Editing a minibinder against a DUF1636 family protein

The target was a DUF1636 family protein from Rhodobacterales.

Target sequence: MADTSAKKGDRFIVCTGCSGGADLAKALIGRVNVETTDCMNVCDKPISLAVRAEGKAAYLFTGVDPDTPEDIEAFAKLYAASPDGQIMDARPAGALRFCLVGRIPA

Starting binder sequence: MSDEEFLKIMKIMAKMDKVQKKMIKEFKKTGKSEESKKKFQEKMDKEMQEHFDKELKENGLPPRKIDFKFTLKWMLP

Folding the sequences together gives this model.
Amino acid sequence: MADTSAKKGDRFIVCTGCSGGADLAKALIGRVNVETTDCMNVCDKPISLAVRAEGKAAYLFTGVDPDTPEDIEAFAKLYAASPDGQIMDARPAGALRFCLVGRIPA
Amino acid sequence: MSDEEFLKIMKIMAKMDKVQKKMIKEFKKTGKSEESKKKFQEKMDKEMQEHFDKELKENGLPPRKIDFKFTLKWMLP
Repeated sequence: MADTSAKKGDRFIVCTGCSGGADLAKALIGRVNVETTDCMNVCDKPISLAVRAEGKAAYLFTGVDPDTPEDIEAFAKLYAASPDGQIMDARPAGALRFCLVGRIPA
Repeated sequence: MSDEEFLKIMKIMAKMDKVQKKMIKEFKKTGKSEESKKKFQEKMDKEMQEHFDKELKENGLPPRKIDFKFTLKWMLP
């Protein structure tokens, strides 16, 4: 990926190679700083979402529901409010918390 | 970390998700006590990191620690 201004700040990376990912990415335009990738290609899980920012912990989610972008938007507020990306209470993000695969330390 | 390296790590983690979720599902059928929860958290953290370390090595990536215990804090009541 080219280094652009889109790489600044909190980044929401959606896999569009599997069913539902393109719909989710579309629903997130204008709500979060969304970008797409084909390269996750793990089609046993319909949607993968990664959240990262320079200097912050990163999060990977799978099995994300394309019909509830509101949960992702709520997570985005929590993540933006966290300088190091650590989130102790993810309850505002609703069901998204149950899709977590892991946190990658900064 | 470069976008290329991050994407490789994401692919590895996504492949491991099925194993992780199966382990959690099986634990939910049986584990009720705080002692059994603690044992399961330690087991999952160790086993998932071992699998992740193997995948990192096979992909020529530097070692990284992933917080697999953290997932359980969000997923277990």

Every structure and binding outcome here was computed rather than measured.

Round 1. For Asp3→Ser, Phe6→Ile and Asp67→Asn, the predicted result was a loss of binding relative to the starting design, which remained the reference. Asp3 had formed salt bridges with the target's Lys7, Arg11 and Arg52, whereas serine only hydrogen-bonded to Arg11. Phe6 had rested on target Ala50, Arg52, Ala58 and Ile104, and isoleucine kept just Arg52. Asn67 held the backbone hydrogen bond to target Arg103 but not the salt bridge. Lost charge pairing and thinner packing probably both contributed.

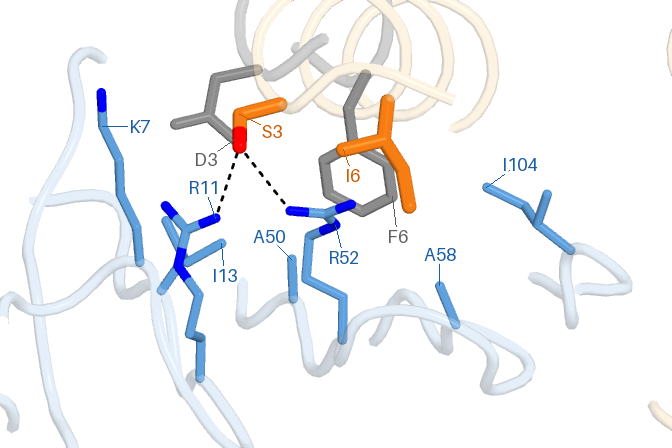
Phe6→Ile and Asp3→Ser near target Lys7, Arg11, Arg52 and Ile104, with old side chains gray, new ones orange and target residues blue. Only one of the repeated predictions is pictured each time, with dashes for its possible hydrogen bonds; a bond that most other predictions lack is treated as absent in the text.

Round 2. Ser2→Lys, Phe6→Tyr and Phe70→Ile weakened predicted binding and were dropped. The binder adopted a different pose. Tyr6 lay against target Ala90, Arg91 and Arg97, while position 70 left target Tyr59, Ile87, Leu100 and Arg103 for Val42, Leu60 and Ile104. Lys2 made no lasting contact. So broad a rearrangement could not be traced to one edit.

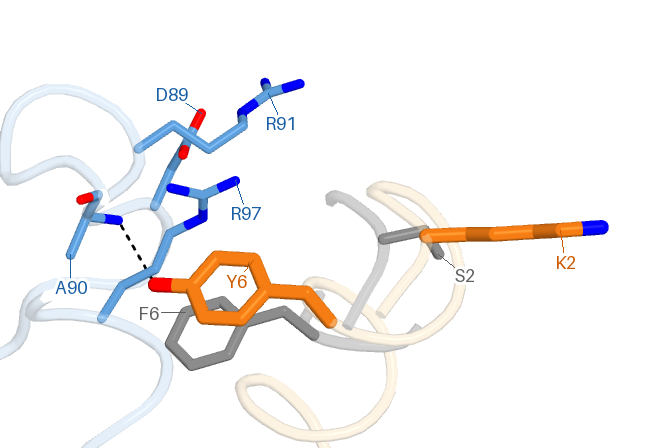
Phe6→Tyr and Ser2→Lys with target Ala90, Arg91 and Arg97, the old binder overlaid on the new pose.

Round 3. The modeled complex suggested that Met1→Trp, Lys65→Leu and Phe70→Leu left binding about the same, so the reference stood. Trp1 kept the hydrogen bond to target Arg52, which used the binder's backbone, and position 65 still only grazed target Pro105. Leu70 gave up target Ile87 but retained Tyr59, Leu100 and Arg103, suggesting that an aromatic ring was dispensable there.

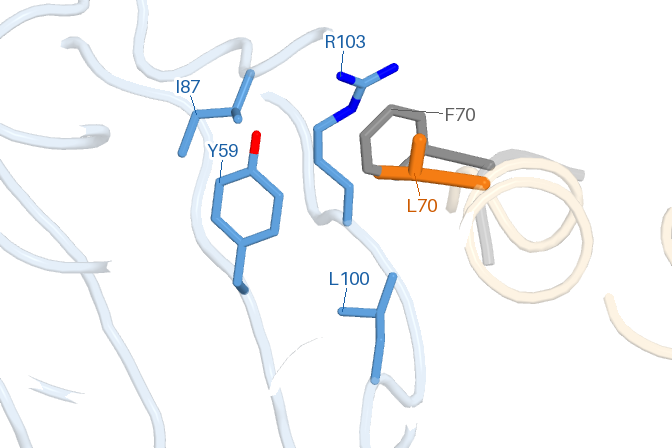
Phe70→Leu with target Tyr59, Ile87, Leu100 and Arg103.

Round 4. Once Ala14→Leu, Phe70→Leu and Trp74→Tyr were made, the predicted interaction was strengthened, and this design became the reference. Ala14 had touched target Val42, whereas the longer leucine reached the nonpolar Met40 and Leu60. Tyr74 lost tryptophan's contacts with target Tyr59, Phe61, Phe75 and Ile87, but added Phe98 and a hydrogen bond to the Ala90 backbone. Leu70 stayed on target Leu100 and Arg103, and binder Arg64, Thr71 and Lys73 gained hydrogen bonds to the target backbone. Since Leu70 had been part of a neutral set, positions 14 and 74 were the likelier sources of the gain.

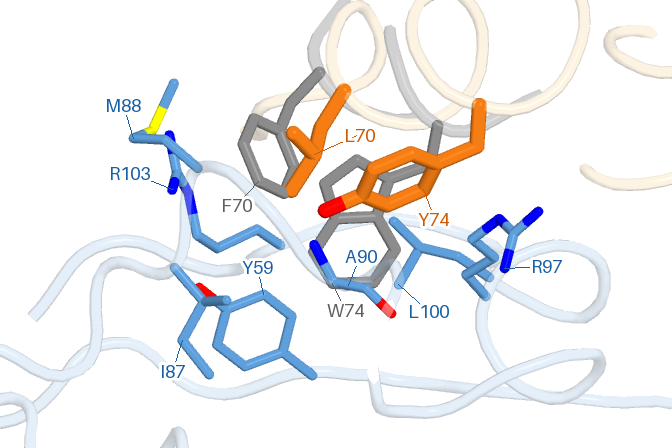
Trp74→Tyr and Phe70→Leu among target Tyr59, Ile87, Ala90, Arg97, Leu100 and Arg103.

Round 5. Phe6→Met, Leu7→Met and Gln20→Arg disfavored binding in the model and were not kept. Met6 preserved much of the ring's packing but lost target Ala50, and position 7 traded target Cys39 for Thr37 and Met40. Gln20 had hydrogen-bonded to the backbone of target Val101, which arginine merely brushed. The neutral amide probably fitted that backbone site better than a long, charged side chain.

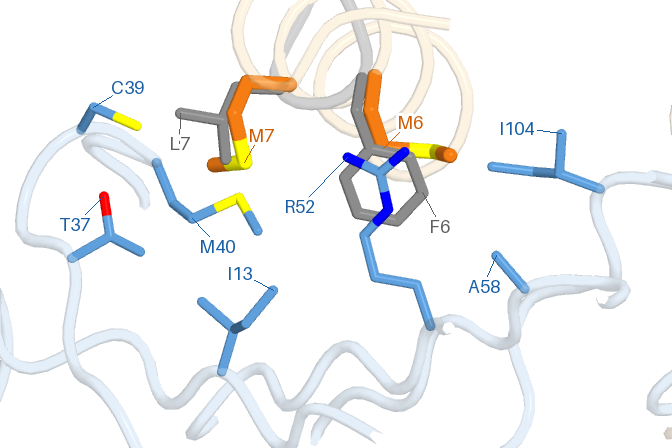
Phe6→Met and Leu7→Met near target Thr37, Cys39, Met40, Arg52 and Ile104.

Round 6. Phe6→Met, Asp17→Leu and Arg64→Glu: a much worse predicted binder, and the reference was unchanged. Met6 touched target Leu60 but left Ala58 and Ile104. Leu17 only skimmed target Val101, against which aspartate had packed, and Glu64 lost arginine's hydrogen bond to the target's Pro105 backbone. Binder Met13 also left Ile104, and Gln20 lost its bond to Val101, so the damage appeared spread along this target strand.

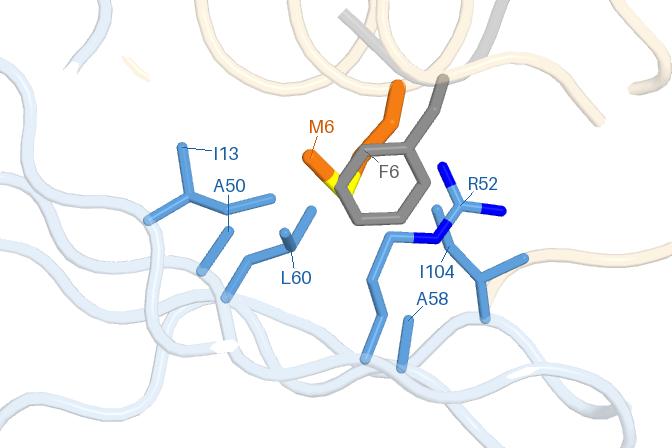
Phe6→Met with target Ala50, Arg52, Ala58, Leu60 and Ile104.

Round 7. With Met1→Phe, Leu7→Tyr and Met13→Val, the computed result was a loss against the reference, and the edits were discarded. Met13, on the first helix, had spanned target Leu60, Val101, Gly102 and Ile104, but the short, branched valine reached only Leu60. Phe1 added packing on target Arg52 and Ile104 while binder Phe6 came off Ile104, and Tyr7 still met target Cys39. Lost reach at position 13 was a plausible cause.

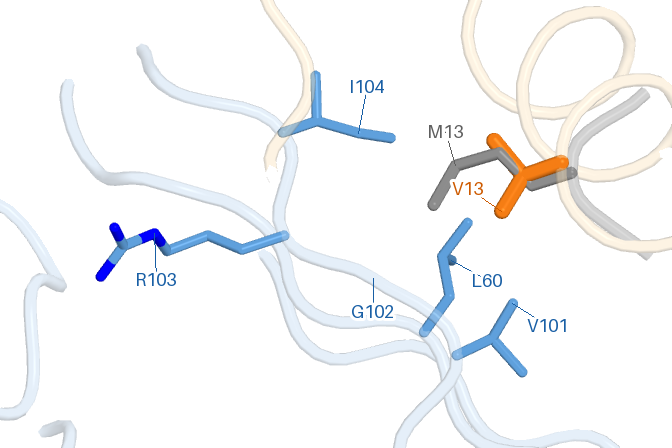
Met13→Val with target Leu60, Val101, Gly102 and Ile104.

Round 8. Lys18→Leu, Asp67→Glu and Tyr74→His weakened predicted binding and were set aside. Leu18 removed a positive charge near target Lys45, and Glu67 kept both the salt bridge and the backbone bond to target Arg103. His74, however, lost tyrosine's hydrogen bond to target Ala90 and its packing on Ala90, Arg97, Phe98 and Leu100, and the pose shifted. The smaller, more polar ring probably anchored the third helix poorly.

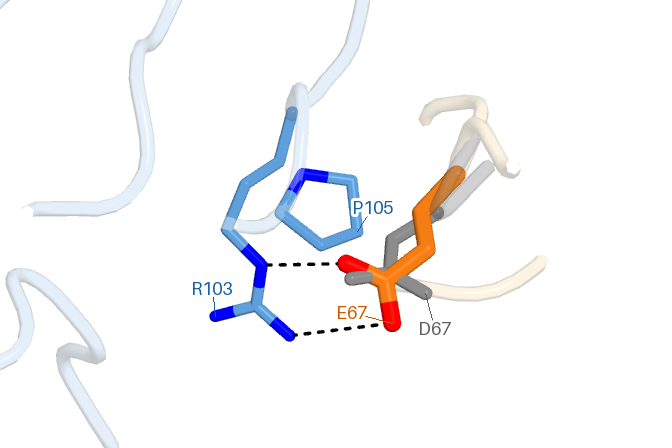
Asp67→Glu beside target Arg103 and Pro105.

Round 9. The model suggested that Phe6→Glu, Asp17→Asn and Ile66→Ser loosened binding, so the reference was retained. Glu6 formed a salt bridge with target Arg52 but abandoned Ala50, Ala58 and Ile104. Ser66 exchanged packing on Ile104 for a hydrogen bond to the target's Arg103 backbone, and Asn17 hardly touched target Val101. The new polar bonds apparently did not repay the lost nonpolar cover.

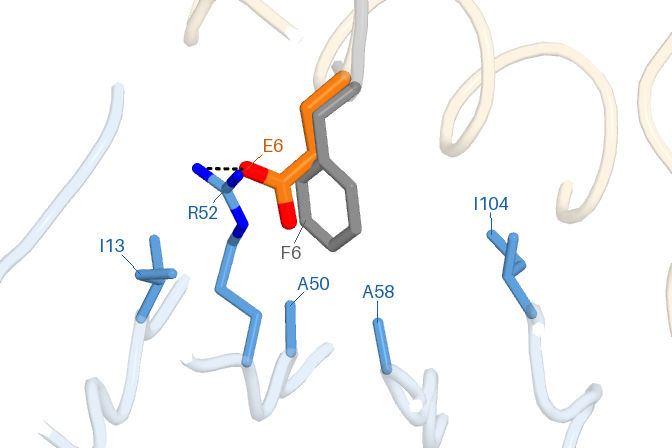
Phe6→Glu with target Ala50, Arg52, Ala58 and Ile104.

Round 10. Once Phe6→Pro, Leu14→Ala and Asp67→Asn were made, the predicted interaction was severely undermined, and none was kept. The pose changed, putting Pro6 on target Arg97 and Phe98, Ala14 on Met88, and Asn67 on Val101 instead of Arg103. Proline cannot donate a helical backbone hydrogen bond and may have disturbed the first helix, but the set also removed nonpolar bulk and a salt bridge.

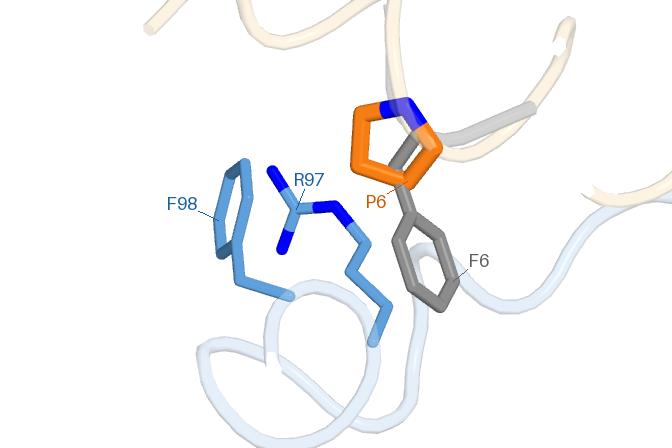
Phe6→Pro with target Arg97 and Phe98, the old binder overlaid on the new pose.

Round 11. Met1→Ile, Phe6→Leu and Asp17→Gln disfavored predicted binding and were not carried forward. Ile1 kept the backbone bond to target Arg52, and Gln17 still lay against target Val101. Leu6 held target Arg52 and Ile104 but missed Ala50 and Ala58. Hydrophobicity alone seemed insufficient here, perhaps because a broad ring better covers a surface lined with small alanines.

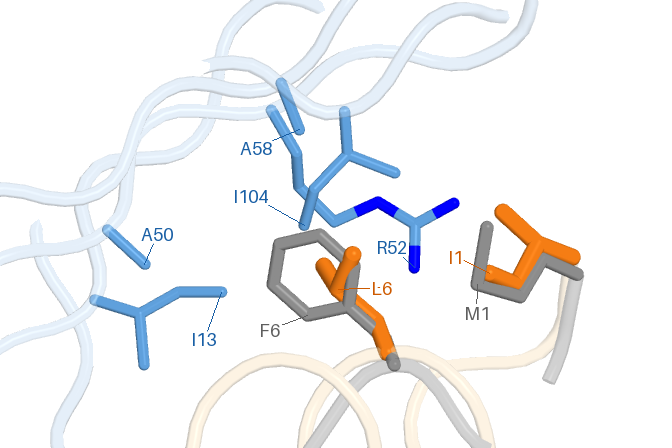
Phe6→Leu and Met1→Ile near target Ala50, Arg52, Ala58 and Ile104.

Round 12. Asp3→Gln, Met13→Ser and Ile66→Gly: a far poorer binder by prediction, leaving the reference in place. Gln3 replaced salt bridges to target Arg11 and Arg52 with a hydrogen bond to Arg52. Ser13 and Gly66 were too small to maintain their predecessors' packing, and the pose shifted. With binder Phe6 also losing contact, target Ile104 was largely uncovered, which probably compounded the loss of charge pairing.

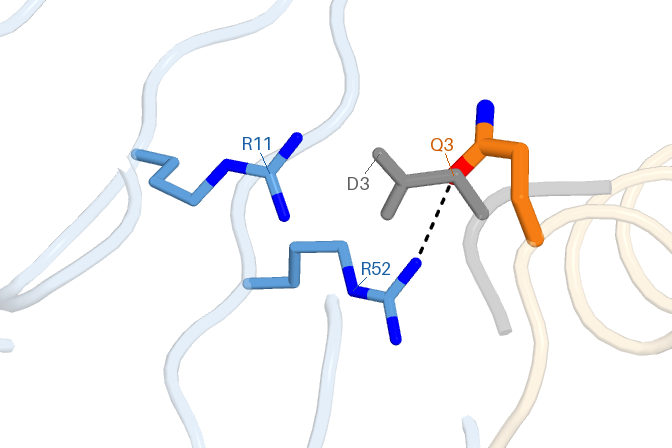
Asp3→Gln with target Arg11 and Arg52.

Round 13. For Asp17→Leu, Phe52→Leu and Ile66→Val, the predicted result was a gain in binding, and this design became the reference. Leu17 packed on target Thr62 as well as Val101, plausibly suiting their methyl groups better than a carboxylate. Val66 kept target Ile104 and added Gly102. Binder Tyr74 gained hydrogen bonds to target Ile87 and Arg97. Position 52, on the second helix, had no stable target contact before or after, so contacts did not explain any effect it had. Leu17 had also appeared in the large predicted loss of round 6, so any benefit seemed to depend on the accompanying edits.

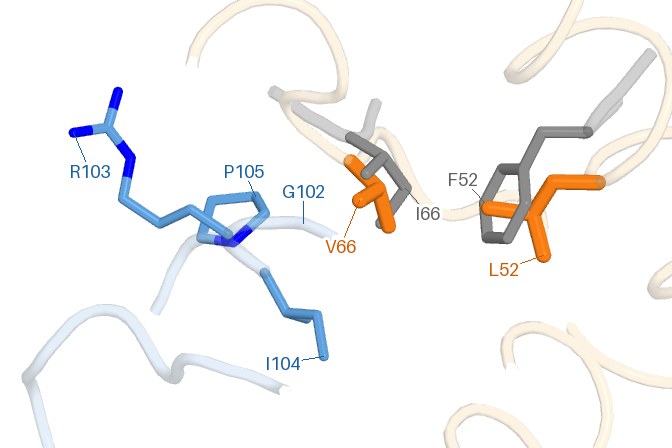
Ile66→Val and Phe52→Leu, with target Gly102, Arg103, Ile104 and Pro105.

Round 14. Phe6→Met, Leu7→Met and Gln20→Arg greatly weakened predicted binding and were dropped. Met6 lost target Ala50 and Ile104, although Met7 gained Cys39 and Met40. Arg20 surrendered both the hydrogen bond and the packing on target Val101, while binder Leu17 left Thr62 and Val66 left Gly102. These edits cost more than in round 5, possibly because they disturbed the newer contacts too.

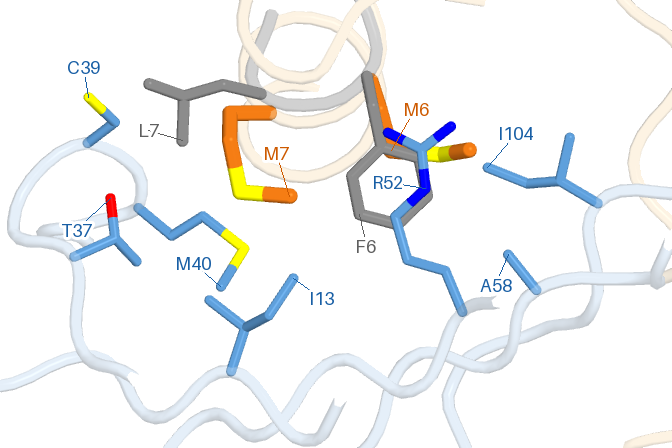
Phe6→Met and Leu7→Met with target Cys39, Met40, Arg52, Ala58 and Ile104.

Round 15. The modeled complex suggested that Ser2→Glu, Gln20→Ile and Phe68→Tyr loosened binding sharply, and the reference stood. Position 2 remained at the fringe of target Arg52. Isoleucine, lacking a polar side chain, could not replace glutamine's hydrogen bond to target Val101. Tyr68 pressed on target Val101 and Gly102, where phenylalanine had made little contact, but binder Val66 lost Gly102 and Ile104. The new contact may have displaced more useful ones.

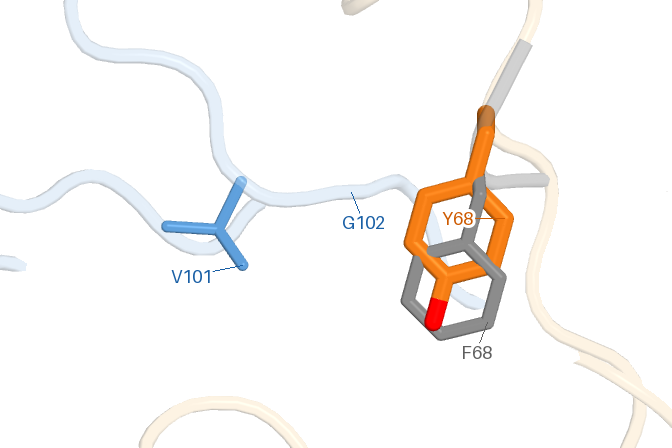
Phe68→Tyr against target Val101 and Gly102.

Round 16. Once Ser2→Ile, Arg64→Asn and Leu70→Gln were made, the computed interaction was heavily undermined, and the edits were discarded. Positions 2 and 64 had been marginal contacts. Leu70 had packed on target Met88, Leu100 and Arg103, whereas glutamine found no stable partner. The pose shifted and binder Gln20 lost target Val101. Placing a polar amide at this largely nonpolar site was the likeliest cause.

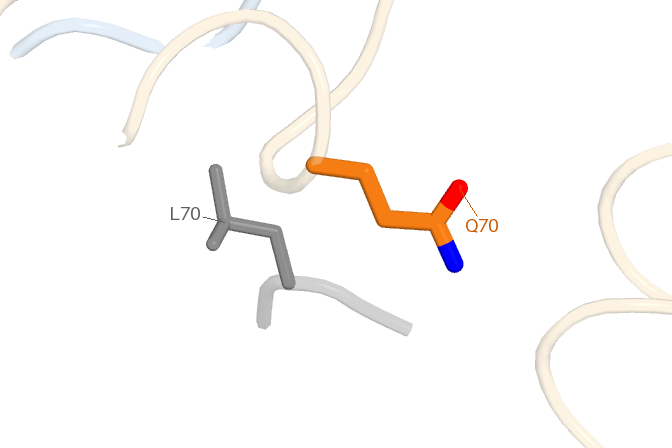
Leu70→Gln, with the old binder overlaid on the new pose and no target residue near enough to draw.

The best design overall came from round 13. It carried Ala14→Leu, Asp17→Leu, Phe52→Leu, Ile66→Val, Phe70→Leu and Trp74→Tyr, and was predicted to bind far better than the start, with a confidently modeled interface.

Final binder sequence: MSDEEFLKIMKIMLKMLKVQKKMIKEFKKTGKSEESKKKFQEKMDKEMQEHLDKELKENGLPPRKVDFKLTLKYMLP

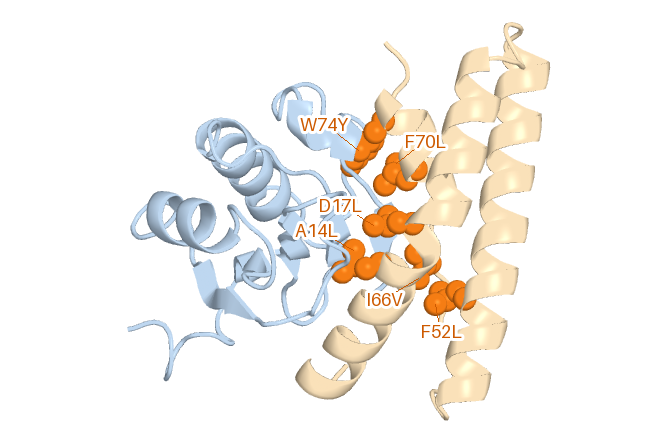
The whole final complex, with the target pale blue, the binder pale orange and side chains that differ from the start as orange spheres.

Because edits came in groups, each position's preference remains an inference. The predictions favored nonpolar cover of the target's strands: phenylalanine at binder position 6 over Ala50, Arg52, Ala58 and Ile104, a long methionine at 13 reaching from Leu60 to Ile104, leucine at 14 on Leu60, leucine at 17 on Thr62 and Val101, and valine or isoleucine at 66 on Ile104. On the binder's third helix, they favored leucine at 70 against target Leu100, and tyrosine at 74 to combine packing with hydrogen bonding to the target backbone.

Among polar contacts, the predictions favored binder Asp3 beside target Lys7, Arg11 and Arg52, Asp67 paired with target Arg103, and Gln20 bonded to the target's Val101 backbone. They disfavored sets that replaced Phe6 or Gln20, shortened Met13, neutralized Asp3 or Asp67, or put small or polar residues at binder positions 66, 70 and 74.